Scientist: A methionine on one of the target's helices lies against a nanobody's CDR3 loop, next to a strand with backbone available for pairing. The target is ferrous iron transport protein A from Euryarchaeota.

Its sequence is: MFPLAFVGEGKRVILKYFAGGHGIFRKLVDMGLNPGSEIFVVRNQMAGPLIISVKGGQIALGRGIAMKIYVEVKE

The starting nanobody, numbered sequentially along the chain, is: QVQLVESGGGSVQAGGSLRLSCAASGSTFSIKTMGWFRQAPGKEREGVAALLRSGGFTYYADSVKGRFTVSLDNAKNTVYLQMNSLKPEDTALYYCAASPDEILSADTMRNADYWGQGTQVTVSA

Here is the predicted structure of the unmutated complex.
């Protein structure tokens, strides 16, 4: 289990928990980013925002937020 | 504390163009995303276009792709919406929205922290 910010492009992962504040957590949940959600990493150049795909479309996330989202690799 | 003031709305014939402006004032250094929503009578508010202030990602609703362009003038803390090839279906109250969170999708601006009062766009057939 490790931060989403370090997941390479083309990988699928499962969201396990969010280590940040309640306000940002609620925004993530409203976008469909719940514990158990599958995330596909569309773009991660290891600098700047990540682009991820979830049910309902693509989301751009700043690296600071992505450092607080903990995931597991989907087999 | 951020204040957003829209301008540039008005009436135009179908096929015409308008440019909306949204000037941000106050604690603007904290703003990471800016964008536009619209609400037509009897319909739910929908996201139109948005951008990350840092660049690298711009979002458009499918209904406006190819016709609308969102842009930012960082020196003026102003976001613009260039609307071309306007249709009667584009008639709505257009809202500027902004957030300190670097999160952007069609649905995330619905929960934006700051909202303008709106500017009316009316497109006649």
């Amino acid at each position: 289990m490790f931060p989403l910010a370090f997941v390479g492009e083309g990988k699928r992962v499962i969201l396990k928990y969010f280590a940040g504040g309640h306000g940002i957590f609620r925004k993530l949940v409203d976008m469909g980013l719940n514990p158990g959600s599958e995330i596909f990493v569309v773009r991660n150049q290891m600098a700047g925002p990540l682009i991820i795909s979830v049910k309902g479309g693509q989301i751009a996330l700043g690296r600071g937020i992505a450092m607080k989202i903990y995931v597991e690799v989907k087999e | 504390q951020v204040q957003l003031v829209e301008s540039g709305g008005g009436s135009v014939q179908a096929g015409g163009s308008l440019r909306l402006s949204c000037a941000a004032s106050g604690s603007t250094f904290s703003i990471k995303t800016m964008g536009w929503f619209r609400q037509a009578p009897g319909k739910e508010r929908e996201g139109v276009a948005a951008l990350l202030r840092s660049g690298g990602f711009t979002y458009y609703a499918d209904s406006v792709k190819g016709r609308f362009t969102v842009s930012l003038d960082n020196a003026k803390n102003t976001v613009y919406l260039q609307m071309n090839s306007l249709k009667p279906e584009d008639t709505a109250l257009y809202y500027c929205a902004a957030s300190p969170d670097e999160i952007l999708s069609a649905d995330t601006m619905r929960n934006a922290d700051y909202w303008g009062q709106g500017t009316q766009v009316t497109v006649s057939a």

How does the binder sit?

Colleague: Its CDR3 spans the target's helices around Met31 and the strand at Ala60, with salt bridges from Asp101 and Asp113 to target Lys27. CDR2 covers target Pro49 and Ile51. All structures and outcomes here come from prediction, and nothing is measured in a lab.

Scientist: Binder Phe57, in CDR2, rests on target Ile51 and Ala60. What does Phe57His do?

Colleague: It is computed to be unfavorable. Histidine touches the same residues, and binder Asp101 picks up target Ile24, but a smaller, more polar ring probably suits this hydrophobic patch less well.

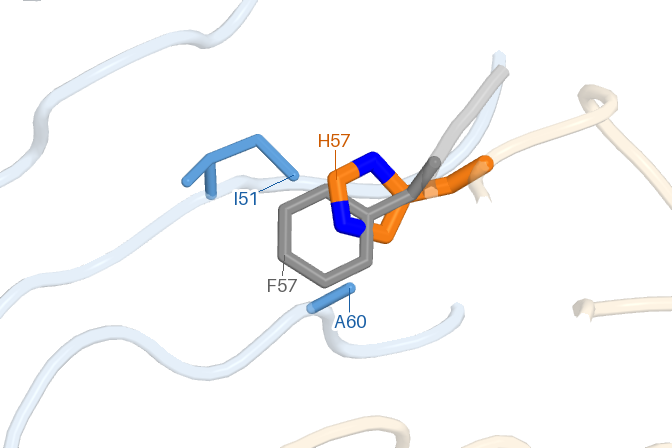
Phe57His beside target Ile51 and Ala60, with the old side chain gray, the new one orange and target residues blue. In every panel, a dashed line is a polar contact in that particular model; only those that persist from model to model count as bonds in the text.

Scientist: In CDR3, Ser105 lies against target Ile59. What about Ser105Leu?

Colleague: The calculation disfavors it, so the starting design stays. The mutant has no reliable pose, which leaves crowding by leucine as only a guess.

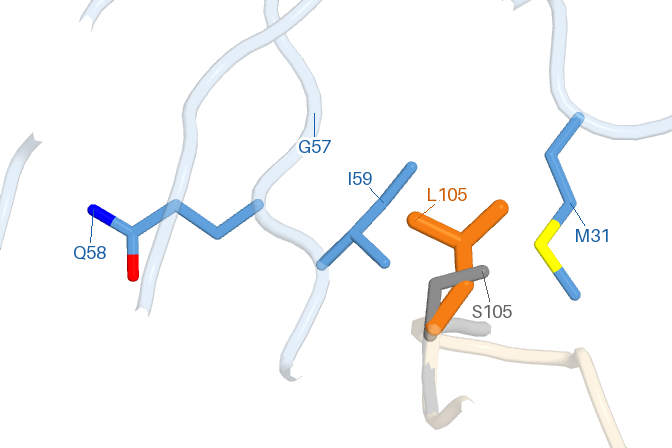
Ser105Leu with target Met31, Gly57, Gln58 and Ile59.

Scientist: Binder Glu102 sits against target Gly62, and their backbones share a hydrogen bond. How does Glu102Asp fare?

Colleague: It is disfavored too, and its placement is uncertain. The charge is unchanged, so glutamate's extra length may matter.

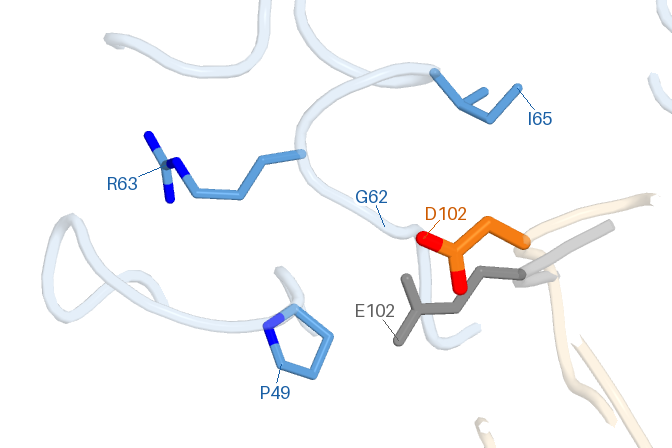
Glu102Asp with target Pro49, Gly62, Arg63 and Ile65.

Scientist: And Glu102Tyr, putting a ring at that same contact with Gly62?

Colleague: That is computed to be strongly unfavorable. No dependable pose emerges, so the loss of charge and the added bulk can't be told apart as causes.

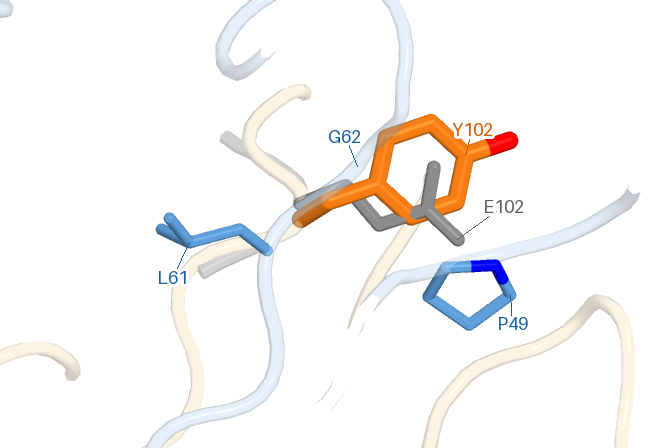
Glu102Tyr with target Pro49, Leu61 and Gly62.

Scientist: Binder Leu104 pairs its backbone with target Ala60. What happens with Leu104Trp?

Colleague: The calculation finds it about neutral, and leucine stays. The backbone bond survives, while binder Ser105 trades target Ile59 for Met31, which binder Asn111 also reaches. Since position 104 meets the target through its main chain, there is presumably room for a large side chain.

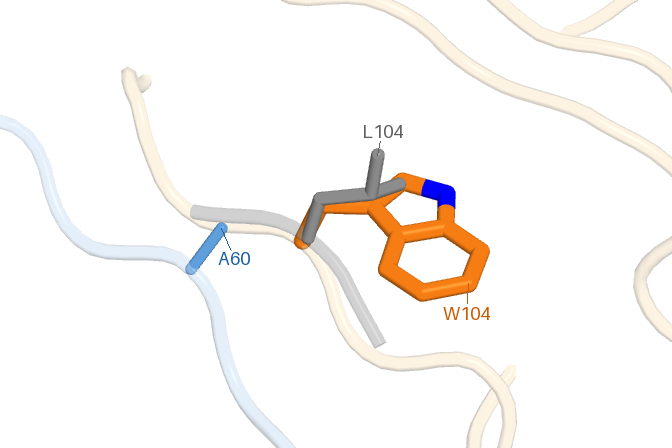
Leu104Trp beside target Ala60.

Scientist: Thr108, further along CDR3, leans on target Met31. What of Thr108Asp?

Colleague: It is heavily disfavored by the calculation, and the binder finds no convincing position. A carboxylate may be costly against methionine, since it must shed water without gaining a partner.

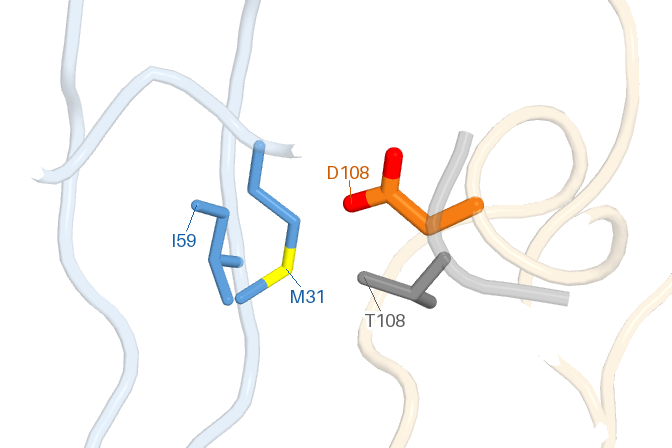
Thr108Asp laid onto the earlier design's pose, with target Met31 and Ile59.

Scientist: Back at Ser105, against target Ile59, what does Ser105Thr give?

Colleague: A mutant computed to be unfavorable. Threonine keeps the Ile59 contact, and binder Asp101 gains target Ile24, so the contacts don't explain the decline.

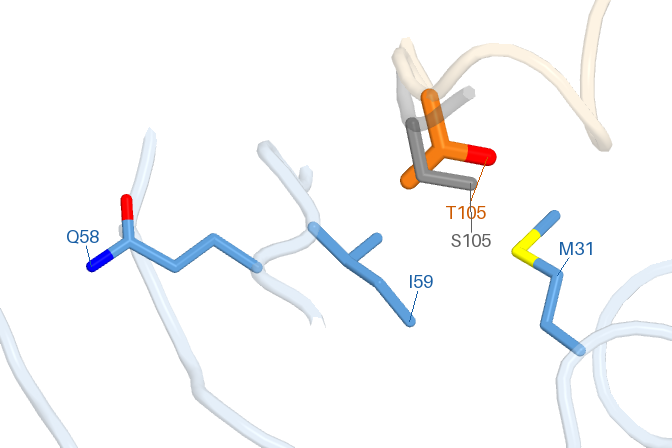
Ser105Thr with target Met31, Gln58 and Ile59.

Scientist: What if Glu102Ser shrinks the residue that pairs with target Gly62?

Colleague: The calculation disfavors that strongly, again without a trustworthy pose. Serine, aspartate and tyrosine can all offer the same backbone groups, so the glutamate side chain seems to contribute something, perhaps by shaping the loop.

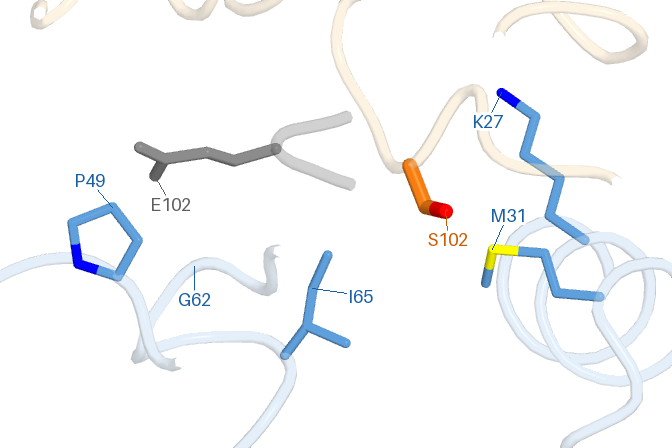
Glu102Ser laid onto the earlier design's pose, with target Lys27, Met31, Pro49, Gly62 and Ile65.

Scientist: And Leu104Thr, at the backbone bond to target Ala60?

Colleague: Computed to be very unfavorable, with the binding mode left uncertain. Given that tryptophan is tolerated, the loop may need a sizeable hydrophobic side chain here to hold its shape.

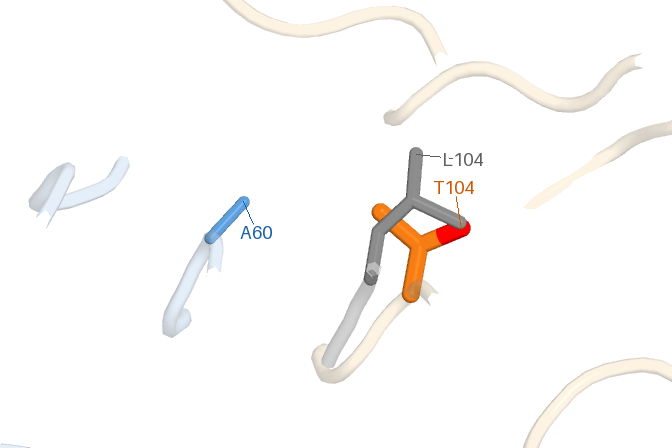
Leu104Thr beside target Ala60.

Scientist: Ser105Asp puts a charge where serine touches target Ile59. How does that come out?

Colleague: Essentially unchanged in the calculation, so serine is kept. Aspartate contacts target Met31 instead. This position seems to accept small polar side chains more readily than added hydrophobic bulk.

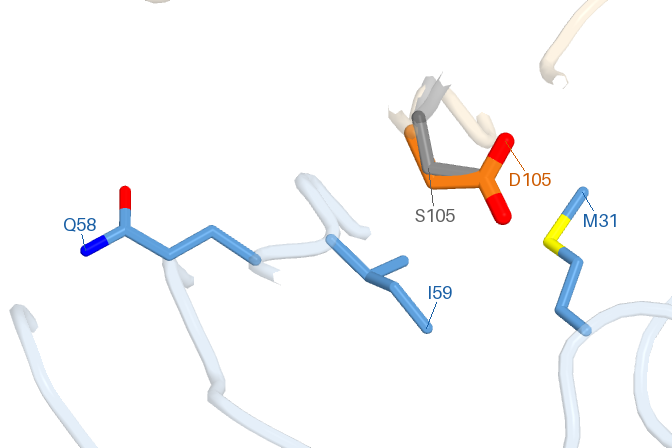
Ser105Asp with target Met31, Gln58 and Ile59.

Scientist: Ala106, in CDR3, has no consistent contact with the target. What does Ala106Leu do?

Colleague: It is computed to be favorable, and this mutant becomes the best design so far. Leucine nestles against target Ile51 and Gln58 and forms a backbone hydrogen bond with Gln58. Binder Asp107 now touches target Gly57 and hydrogen-bonds to the Gln58 backbone, while Ser105 loosens from Ile59. The longer side chain probably anchors the loop on a hydrophobic surface, extending its pairing along the target's strand.

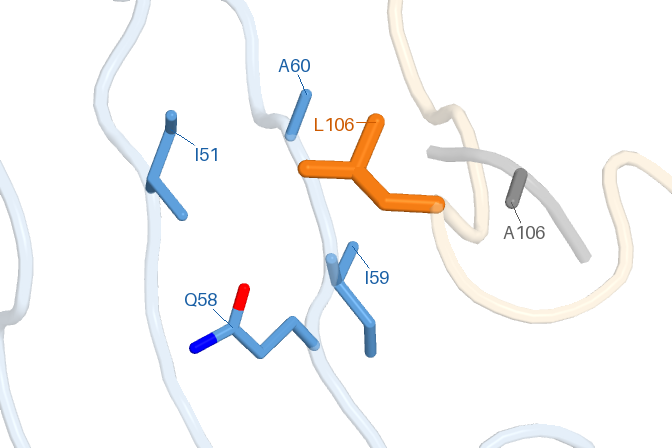
Ala106Leu with the old binder laid onto the new pose, showing target Ile51, Gln58, Ile59 and Ala60.

Scientist: With Leu106 carried forward, Ser105 only grazes target Gln58 and Ile59. How does Ser105Leu fare in this setting?

Colleague: It is disfavored relative to the best design so far. Both Leu105 and Leu106 reach target Ile59, but binder Ile103 loses target Leu28, and Asp107 loses Gly57. The extra bulk may nudge the loop out of place.

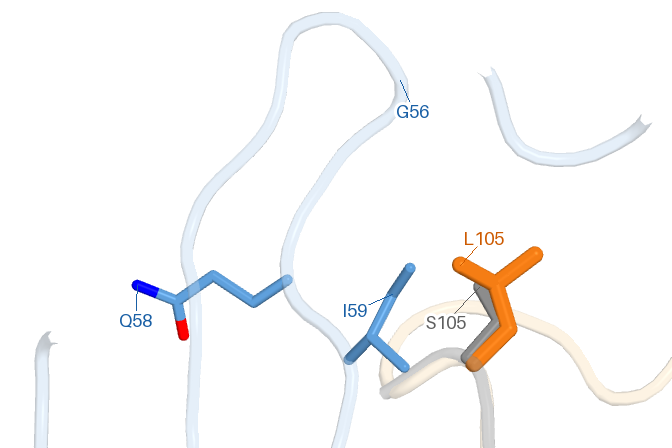
Ser105Leu with target Gly56, Gln58 and Ile59.

Scientist: Binder Asp107 has those contacts with target Gly57 and the Gln58 backbone. What about Asp107Pro?

Colleague: The mutation is computed to be unfavorable. Proline makes no lasting contact, binder Leu106 comes off target Ile51, and Ile103 comes off Leu28. Proline restricts the backbone and cannot donate a hydrogen bond, which could disturb the neighboring residues.

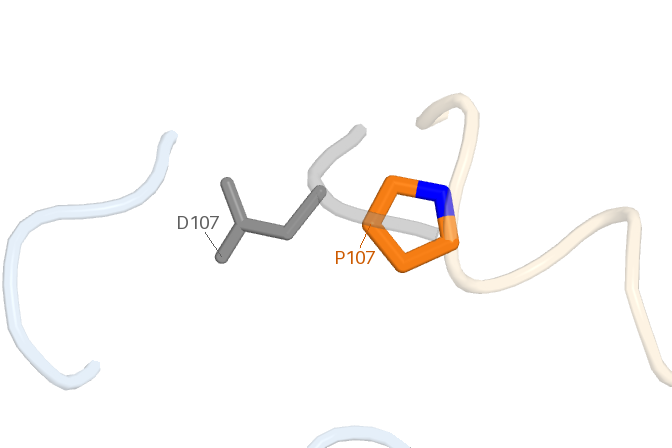
Asp107Pro with the old binder laid onto the new pose and no target residue close enough to draw.

Scientist: Binder Ile103 sits among target Leu28, Met31, Leu61 and Ile65. What does its isomer do, in Ile103Leu?

Colleague: The calculation disfavors it. Leucine keeps Leu28 and Met31 but misses Leu61 and Ile65. Binder Leu106 also loses target Ile51, and Asp107 loses Gly57. With the volume unchanged, the pocket appears sensitive to where the side chain branches.

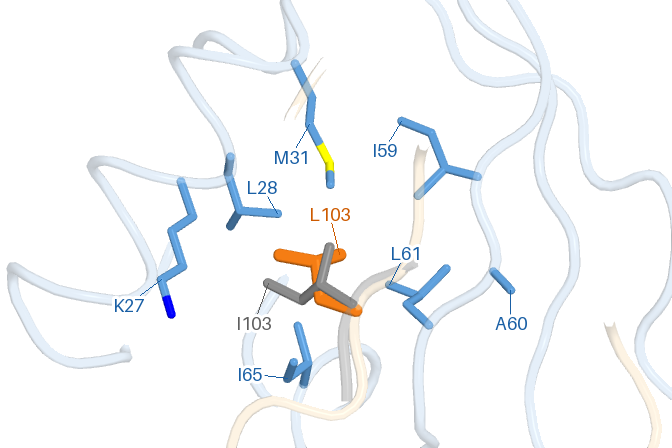
Ile103Leu with target Lys27, Leu28, Met31, Ile59, Ala60, Leu61 and Ile65.

Scientist: And Ile103Trp, in that same hydrophobic pocket?

Colleague: It is computed to be markedly unfavorable. Tryptophan touches everything isoleucine does, plus target Ile24 and Lys27, yet binder Asp107 loses both Gly57 and its hydrogen bond to Gln58. The ring may prop the loop away from the strand, so wider contact need not mean a better fit.

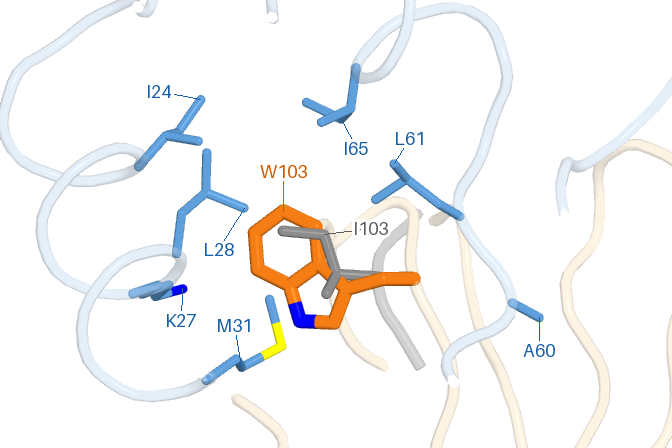
Ile103Trp with target Ile24, Lys27, Leu28, Met31, Ala60, Leu61 and Ile65.

Scientist: In the best design so far, binder Phe57 covers target Pro49, Ile51 and Ala60. What happens with Phe57Met?

Colleague: That mutant is strongly disfavored by the calculation. Methionine keeps Pro49 and reaches target Arg43, but leaves Ile51 and Ala60, and binder Leu106 loses Ile51 as well. A flexible chain seems a poor substitute for a flat ring here.

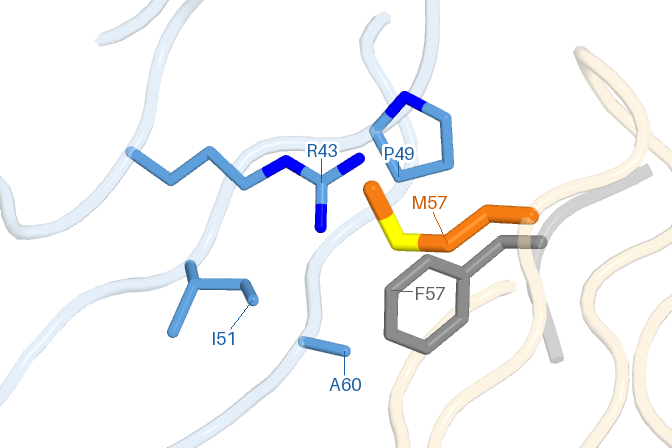
Phe57Met with target Arg43, Pro49, Ile51 and Ala60.

Scientist: What about Phe57Ser, over that same patch?

Colleague: It too is computed to be very unfavorable. Serine touches only Pro49. Binder Tyr59 gains target Ala60, but Leu106 loses Ile51 and Asp107 loses Gly57. Taken with histidine and methionine, this suggests that the patch prefers a nonpolar aromatic ring, which may also steady Leu106.

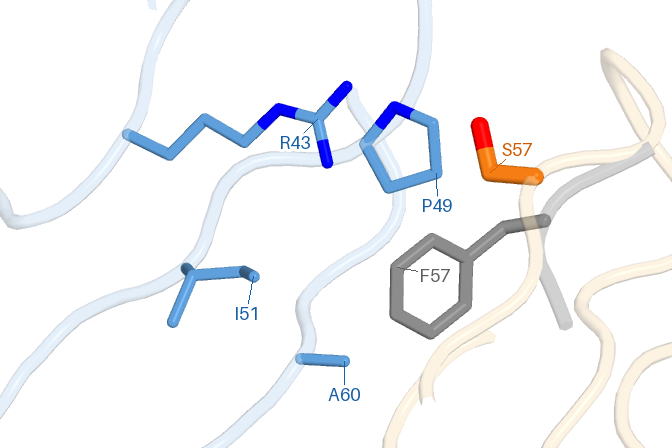
Phe57Ser with target Arg43, Pro49, Ile51 and Ala60.

Scientist: Thr33, in CDR1, makes no regular contact with the target. What does Thr33Val do?

Colleague: It is favored by the calculation and is carried forward. Valine makes no regular contact either, so the interface offers no direct explanation. Replacing a hydroxyl with a methyl group might improve packing within the nanobody and help position its loops.

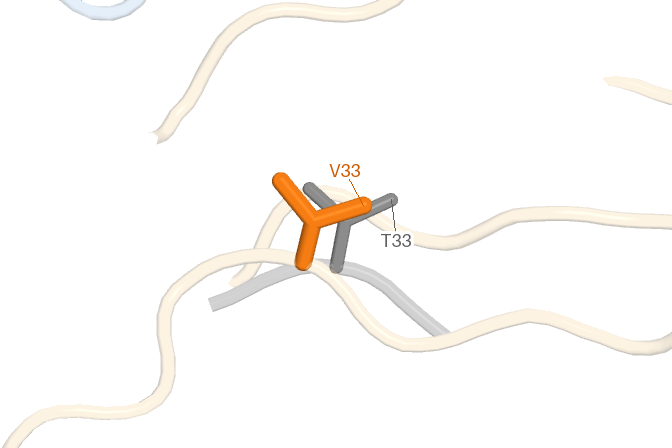
Thr33Val, with no target residue close enough to draw.

Scientist: Which design comes out best overall?

Colleague: The one combining Ala106Leu and Thr33Val. It is computed to be far more favorable than the start, and its interface is predicted with confidence.

Its sequence is: QVQLVESGGGSVQAGGSLRLSCAASGSTFSIKVMGWFRQAPGKEREGVAALLRSGGFTYYADSVKGRFTVSLDNAKNTVYLQMNSLKPEDTALYYCAASPDEILSLDTMRNADYWGQGTQVTVSA

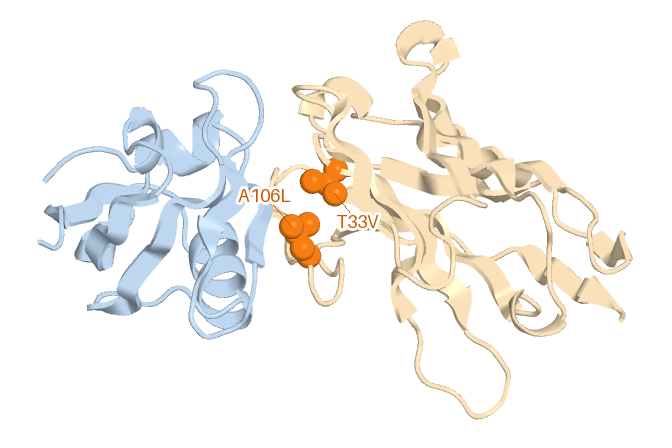
The final complex, with the target pale blue, the binder pale orange and the side chains that differ from the start as orange spheres.

Scientist: So what does this target want from a binder?

Colleague: The predictions favor a CDR3 that pairs with the target's strand, through the backbones of Glu102, Leu104 and Leu106 to target Gly62, Ala60 and Gln58. They favor isoleucine at binder position 103 for the pocket of Leu28, Met31, Leu61 and Ile65, phenylalanine at 57 over Pro49, Ile51 and Ala60, and leucine at 106 against Ile51. Binder position 102 does best with glutamate, 104 with a large hydrophobic residue, 105 with serine or aspartate, and 33 with valine over threonine.

In the final model, target Lys27 forms salt bridges with binder Asp101 and Asp113 and hydrogen bonds with Ser99 and Asn111, though no mutant tests those directly. On the binder, the predictions argue against reshaping or enlarging Ile103, replacing Phe57 or Glu102, adding hydrophobic bulk at 105, and placing threonine at 104, proline at 107 or aspartate at 108.